The target is a kinase inhibitor protein.

Target sequence: MTLVATTLMGANMASAADFTATSNDLASGKVAEAQFANVFGCTGANVSPDISWSNAPEGTKSFLVTLYDKDAPTGSGWWHWVVANIPADATSLKSGAGSEAGRLPQGAIMTPTDTGMAGYGGACPPEGTEHDYTITVKALSVDKLPVPDNATPALIGFVSNMNTLAVATVSAKGSR

Starting minibinder sequence: SNYRDTPADRAMISRMIRWHRENAAESERLAATASPGDRAVYREFANMYRDLEEWLRWLKAKL

Predicted structure:
């Protein structure tokens, strides 16, 4: 009788580990001056925050990244940043990726924000107020959202929800 | 106001007002020919764009 040596593989079981996101730029829980707008009396640098994600579900074909202020007193919030069609092999957007001269992963696009223009628009809450800003990363089952390049944030939200496999968020408070 | 009144900022707010107004009008046109289920979605979008337009007009008036 020959003894067969059993090798115990370390139990890094393929758990349904949560799809998660992190940001170095927002790690303090506060929107830094760099992420504030450079218009409307705000004197920030208008540099988009970094965002990284991990544990995307099997079947993920693209990502959507948005930045939303639910506390904007518009009756409907305010969409500051929309990045669609991020390829499935991307795991981050670097600091400044949504800003002038920034770089997106190949295939990714920015669609209009609530300014009507594409590109990161920084935080600029009224002085003496504090708004809650949320980055949302959606793992999507399609490689491209079936929307026009000029799709509004609401249309992006509606169409992406029908294709969402998982969601991860990072929030920070912005005040000035 | 907590917002600066400059010609550039007023021009930017005016463009945003027009953009949301146009989106509301487009959403109403789409609702007019849509299926009943899609009609409700387009009307909701039109309401959202009118809310944003109204707030931006209020903001501009405070400058």
């Amino acid at each position: 009788m020959t003894l067969v040596a059993t090798t115990l593989m370390g139990a890094n079981m393929a758990s349904a580990a949560d799809f998660t996101a992190t940001s170095n730029d927002l790690a303090s829980g506060k929107v830094a001056e760099a992420q504030f707008a450079n218009v409307f009396g705000c004197t920030g640098a208008n540099v988009s925050p970094d965002i990284s994600w991990s544990n995307a579900p099997e079947g993920t074909k693209s990502f959507l990244v948005t930045l939303y202020d639910k506390d904007a007193p518009t009756g409907s919030g305010w969409w500051h940043w929309v990045v669609a069609n991020i390829p499935a092999d991307a795991t981050s957007l670097k600091s400044g990726a949504g800003s002038e001269a920034g770089r997106l992963p190949q295939g990714a696009i920015m669609t209009p924000t609530d300014t009507g223009m594409a590109g990161y628009g920084g935080a600029c809450p009224p002085e003496g107020t504090e708004h809650d800003y949320t980055i949302t990363v959606k793992a999507l089952s399609v490689d491209k959202l079936p929307v026009p390049d000029n799709a509004t944030p609401a249309l992006i939200g509606f169409v992406s929800n029908m294709n969402t496999l998982a969601v991860a968020t990072v929030s920070a408070k912005g005040s000035r | 106001s907590n917002y600066r009144d400059t010609p550039a900022d007023r021009a930017m707010i005016s463009r945003m007002i027009r953009w949301h107004r146009e989106n509301a009008a487009e959403s109403e046109r789409l609702a007019a020919t849509a299926s009943p289920g899609d009609r409700a979605v387009y009307r909701e979008f039109a309401n959202m764009y009118r809310d944003l337009e109204e707030w931006l007009r209020w903001l501009k008036a405070k400058l």

All structures here are predicted, and the effect of each edit is computed from the modelled interface rather than measured.

## Candidate 1: W19S

Q: What happens when Trp19, on the binder's first helix, becomes serine?

A: Computed binding goes down, and the starting design is kept. Trp19 lies against the target's Pro112, Asp114, Gly116 and Thr152, whereas the serine variant cannot be placed reliably. Serine is probably too small to cover this loop surface.

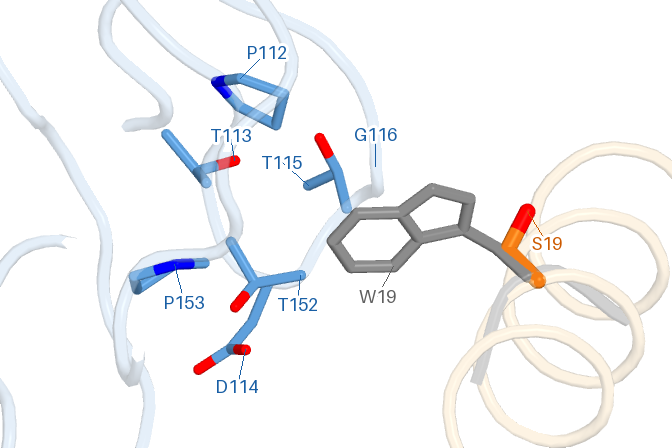
W19S laid onto the earlier pose near target Pro112, Asp114, Gly116 and Thr152, with the old side chain gray, the new one orange and target residues blue. Dashes in these pictures mark polar contacts in a single prediction; a bond that most other predictions lack is treated as absent in the text.

## Candidate 2: R4N and W19K

Q: How does the binder fare with R4N in its opening loop and W19K on its first helix?

A: The pair is expected to reduce affinity and is set aside. Before the edits, Arg4 touches target Gly41 and Trp19 covers the patch around target Pro112; afterward, no dependable pose emerges. Losing the aromatic ring is a plausible cause, but the two effects cannot be separated here.

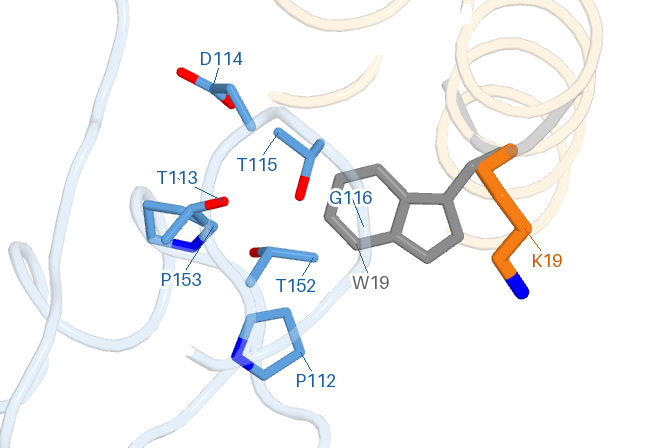
W19K overlaid on the earlier pose, beside target Pro112 to Gly116 and Thr152.

## Candidate 3: F45V

Q: What does replacing Phe45, on the binder's second helix, with valine do?

A: It lowers computed binding, so the start remains the best design so far. Phe45 rests on a hydrophobic patch of target helix formed by Ala154, Leu155 and Phe158. With valine the binder's placement is uncertain, perhaps because this short side chain cannot reach across the patch.

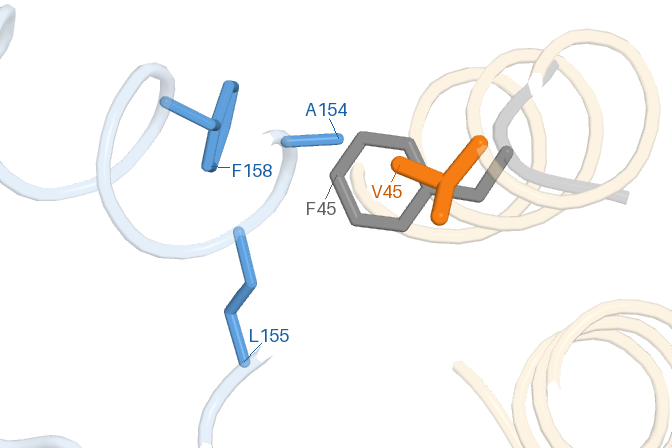
F45V with target Ala154, Leu155 and Phe158.

## Candidate 4: F45L

Q: And if the binder's Phe45 becomes leucine?

A: Computed binding goes up, and F45L is carried forward. Leu45 meets the same target residues as the ring did: Ala154, Leu155 and Phe158. The contacts alone do not explain the gain, though leucine reaches farther than valine and may fit against the helix more easily than phenylalanine.

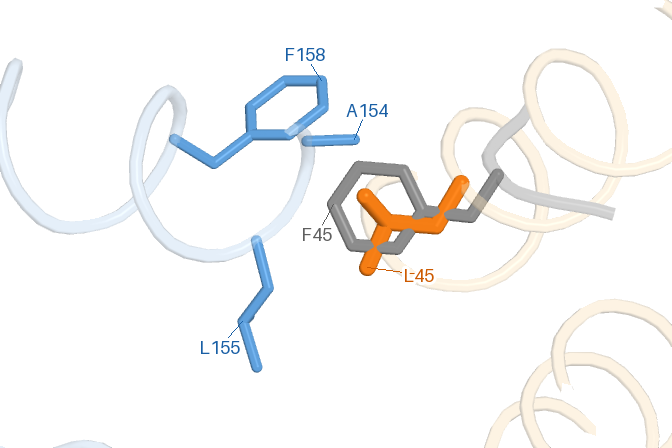
F45L with target Ala154, Leu155 and Phe158.

## Candidate 5: M48R

Q: What follows from exchanging Met48, on the binder's second helix, for arginine?

A: Computed binding rises sharply, and M48R joins the best design so far. Methionine touches only the target's Ala154. Arginine instead lies against target Ser76 and Trp79, hydrogen bonds to the Ser76 backbone and forms a salt bridge with target Asp114. Its length and positive charge appear to suit this polar site, outweighing a lost contact between binder Tyr3 and target Pro126.

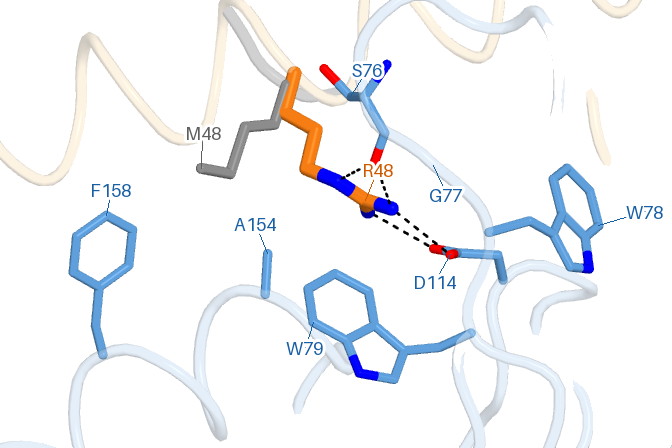
M48R among target Ser76, Trp79, Asp114 and Ala154.

## Candidate 6: N2H

Q: Does histidine in place of Asn2, in the binder's opening loop, change the prediction?

A: Computed binding stays about level, and the edit is not kept. Asn2 rests against target Glu127, while histidine only grazes Glu127 and target Arg176. Binder Tyr3 regains its contact with target Pro126, with no clear net benefit.

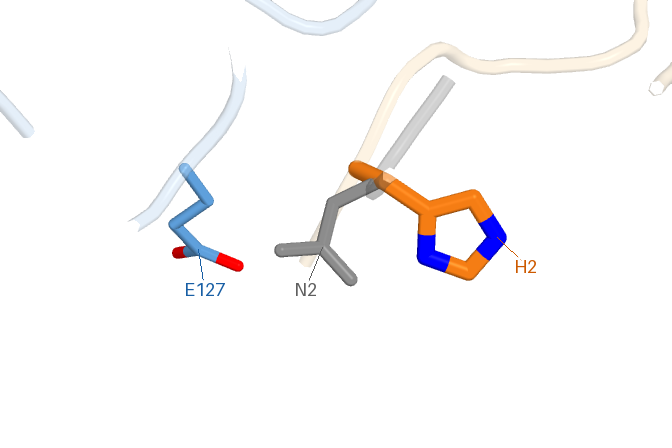
N2H beside target Glu127.

## Candidate 7: N2K

Q: What about lysine at the same binder position?

A: Expected affinity is essentially unchanged, so Asn2 stays. Lysine trades the contact with target Glu127 for one with Pro126, and its backbone hydrogen bonds to target Arg176. Since different side chains fare alike, this end of the binder probably contributes little.

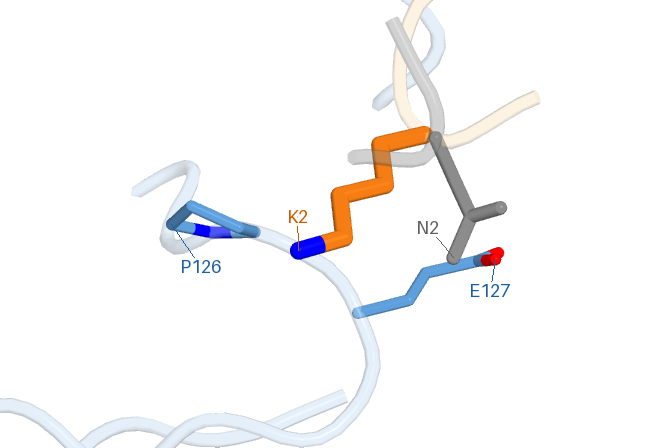
N2K beside target Pro126 and Glu127.

## Candidate 8: L45A

Q: How does the design respond when the binder's Leu45 becomes alanine?

A: Computed binding falls steeply, and leucine is retained. Where Leu45 spans target Ala154, Leu155 and Phe158, alanine makes no lasting contact. Binder Trp19 and His20 also stop packing against target Asp114, which suggests that filling the hydrophobic patch helps seat the binder's other helix.

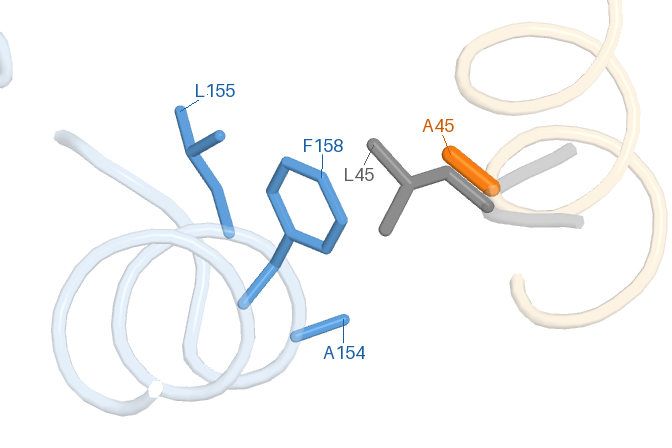
L45A facing target Ala154, Leu155 and Phe158.

## Candidate 9: M12E and L45V

Q: What comes of combining M12E on the binder's first helix with L45V on its second?

A: Together they are expected to reduce affinity greatly, and neither is kept. Glu12 still touches target Phe40, as methionine does, but Val45 holds only target Ala154, losing Leu155 and Phe158. Binder Asp9 loses its hydrogen bond to the Phe40 backbone, and new contacts from binder Arg15 and Asn23 do not compensate. Valine's short reach fits candidate 3, although a charge beside the Phe40 ring may also cost something.

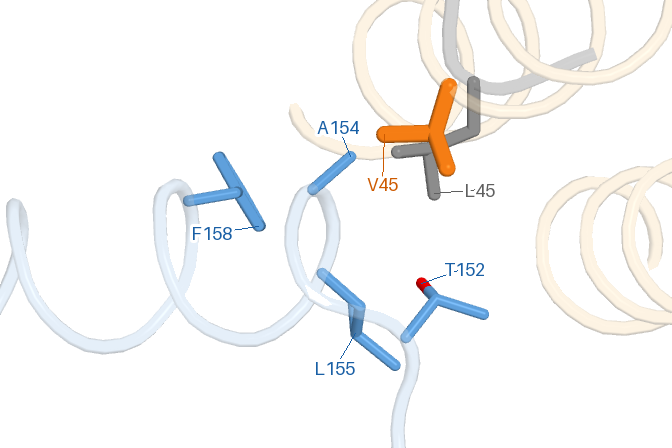
L45V with target Thr152, Ala154, Leu155 and Phe158.

## Candidate 10: R48D

Q: What is the effect of aspartate in place of the binder's Arg48?

A: Computed binding goes down by a large margin, so Arg48 stays. Aspartate still touches and hydrogen bonds to target Ser76, but the contact with target Trp79 and the salt bridge to target Asp114 disappear. Binder Leu45 also loses target Phe158. A short, negative side chain seems poorly matched to a site that already holds an acid.

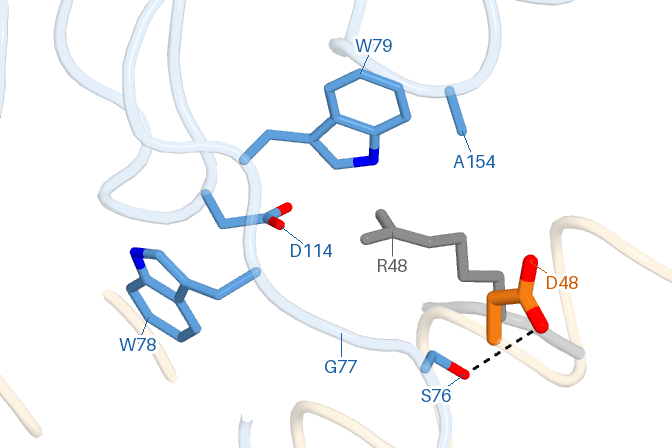
R48D among target Ser76, Trp79 and Asp114.

## Candidate 11: H20T

Q: His20 sits on the binder's first helix. How does threonine do there?

A: A large drop in affinity is predicted, and the edit is dropped. His20 lies against target Asp114 and hydrogen bonds to its backbone, while the threonine variant finds no convincing pose. Threonine can form hydrogen bonds too, but is probably too short to make this one.

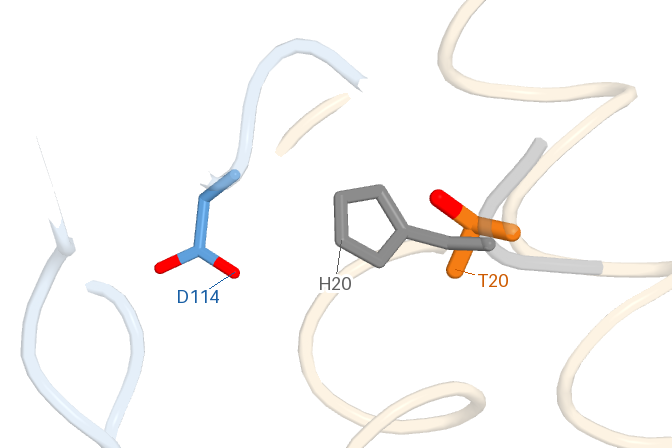
H20T laid onto the earlier pose, next to target Asp114.

## Candidate 12: W19K

Q: What does W19K do alone, in a binder that now carries Leu45 and Arg48?

A: Computed binding goes far down, and Trp19 remains. The binder shifts, with lysine touching target Gly116 and Met117 but leaving Pro112, Asp114 and Thr152. Binder Val41 and Leu45 lose target Phe158 and Ala154, respectively, though binder Asn2 gains hydrogen bonds. A slim, charged chain apparently cannot stand in for a flat ring.

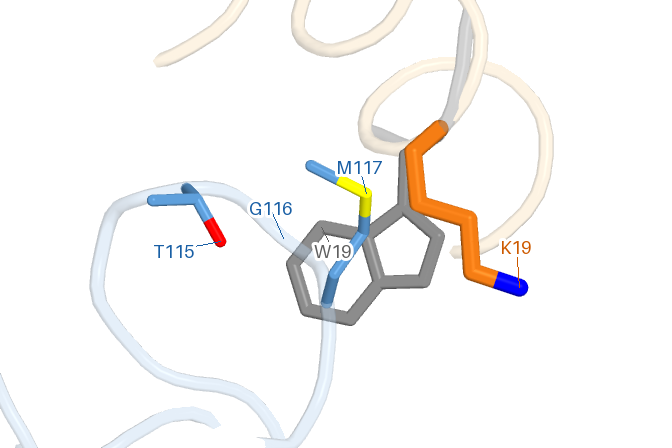
W19K with the old binder laid onto the new pose, near target Thr115, Gly116 and Met117.

## Candidate 13: W19Y

Q: How does tyrosine compare with the binder's Trp19?

A: Computed binding is about the same, and the best design so far keeps tryptophan. Tyr19 covers target Thr115 and Gly116, giving up Pro112, Asp114 and Thr152. Set beside serine and lysine, this suggests that an aromatic face matters more than the exact residues it touches.

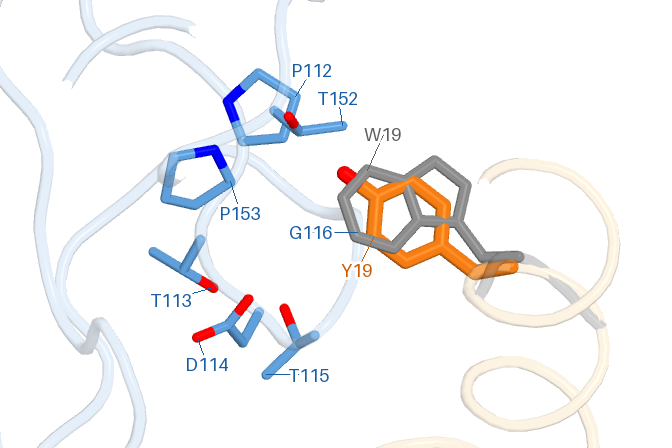
W19Y beside target Pro112 to Gly116 and Thr152.

## Candidate 14: D9P and L56K

Q: What results from D9P on the binder's first helix together with L56K on its second?

A: The edits are expected to reduce affinity sharply, and both are discarded. Asp9 touches target Phe40 and hydrogen bonds to its backbone, and Leu56 rests on target Trp78; the variant has no trustworthy pose. Proline's side chain cannot make that bond, and lysine brings charge to a hydrophobic contact, so either or both could be responsible.

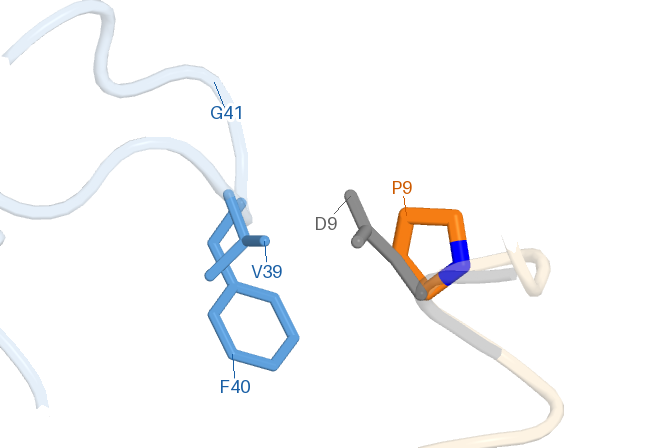
D9P overlaid on the earlier pose, near target Val39, Phe40 and Gly41.

## Candidate 15: Y3L and V41F

Q: What if the binder takes Y3L in its opening loop and V41F on its second helix?

A: Computed binding drops a long way, and neither edit is carried forward. Leu3 keeps tyrosine's contact with target Phe40. Phe41 touches target Leu155 in addition to valine's partner Phe158, but binder Leu45 loses both, as though crowded out by the ring. Binder Asp9 also loses its hydrogen bond to Phe40, and the decline cannot be assigned to one edit.

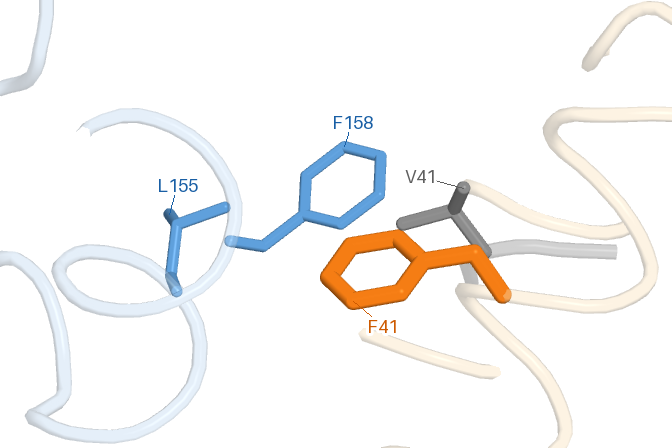
V41F against target Leu155 and Phe158.

## Candidate 16: D5L and D9E

Q: How do D5L in the binder's opening loop and D9E on its first helix fare together?

A: They are expected to enhance affinity, and both enter the best design so far. Asp5 has no stable contact, whereas Leu5 reaches target Phe40. Glu9 preserves aspartate's packing and hydrogen bond to the Phe40 backbone. Binder Tyr3 replaces binder Arg4 against target Gly41 and hydrogen bonds to that glycine's backbone. Extra hydrophobic cover for Phe40 may explain the gain, but neither edit is tested alone.

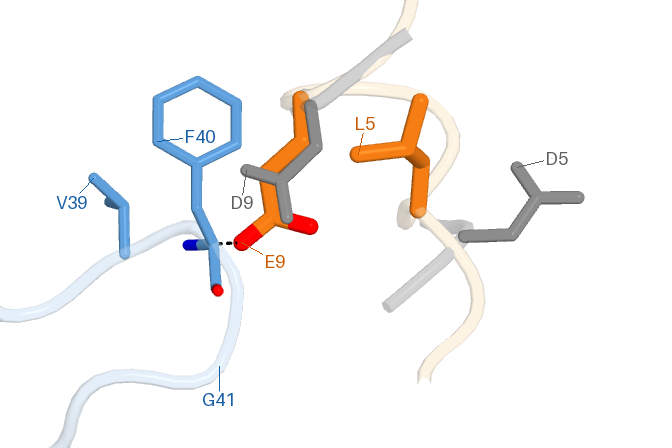
D5L and D9E around target Val39, Phe40 and Gly41.

## Candidate 17: R15M and W19Y

Q: What happens with R15M and W19Y, both on the binder's first helix?

A: Computed binding goes down, so the pair is left out. Position 15 has no consistent target contact before or after. Tyr19 retains only target Gly116 from tryptophan's patch; binder Leu45 loses target Leu155, while binder Arg48 gains target Ala154. W19Y alone is neutral in candidate 13, so the decline may reflect R15M, the combination or the changed background.

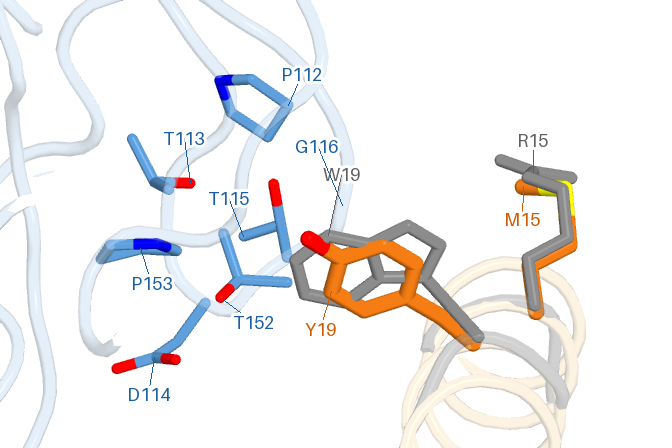
R15M and W19Y with target Pro112 to Gly116 and Thr152.

## Candidate 18: E9F

Q: What does phenylalanine do in place of the binder's Glu9?

A: It is expected to reduce affinity greatly, and Glu9 stays. Glutamate both touches target Phe40 and hydrogen bonds to its backbone, while the variant cannot be positioned with confidence. A ring cannot supply that bond and may be too bulky here.

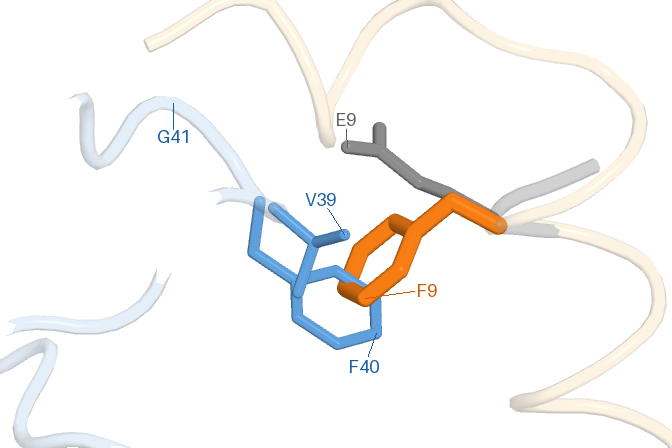
E9F laid onto the earlier pose, near target Val39, Phe40 and Gly41.

## What the predictions favor

The best design overall is candidate 16, which carries D5L, D9E, F45L and M48R. Its computed binding is far above that of the start, and its interface is predicted with confidence.

Final sequence: SNYRLTPAERAMISRMIRWHRENAAESERLAATASPGDRAVYRELANRYRDLEEWLRWLKAKL

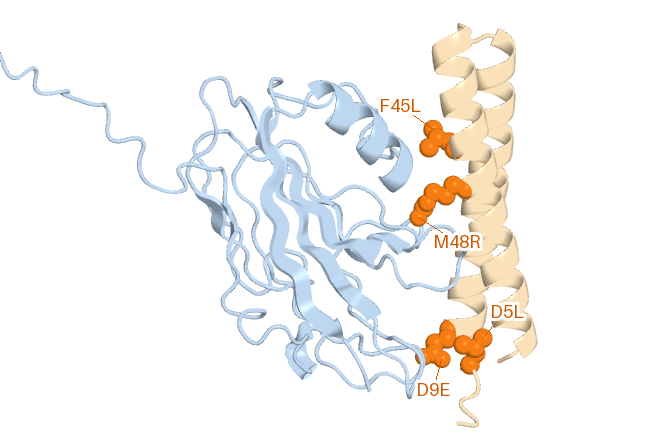
The whole final complex, with the target pale blue, the binder pale orange and side chains that differ from the start as orange spheres.

On the binder's second helix, the predictions favor arginine at position 48, long and positive enough to link target Ser76, Trp79 and Asp114. At position 45 they favor a hydrophobic side chain that reaches target Ala154 and Leu155, with leucine ahead of phenylalanine. Binder Leu52, Trp55 and Leu56 cover target Trp78, though none is tested alone.

On the first helix, they favor an aromatic ring at position 19 and histidine at 20, set against the target loop around Asp114. Target Phe40 appears best served by hydrophobic binder neighbors, including Leu5, together with an acidic residue at 9 that bonds to its backbone. Binder position 2 seems tolerant.

The predictions disfavor a binder with serine or lysine at 19, threonine at 20, alanine or valine at 45, aspartate at 48 or phenylalanine at 9. Proline at 9, glutamate at 12, phenylalanine at 41 and lysine at 56 also call for caution, although each appears only alongside another edit.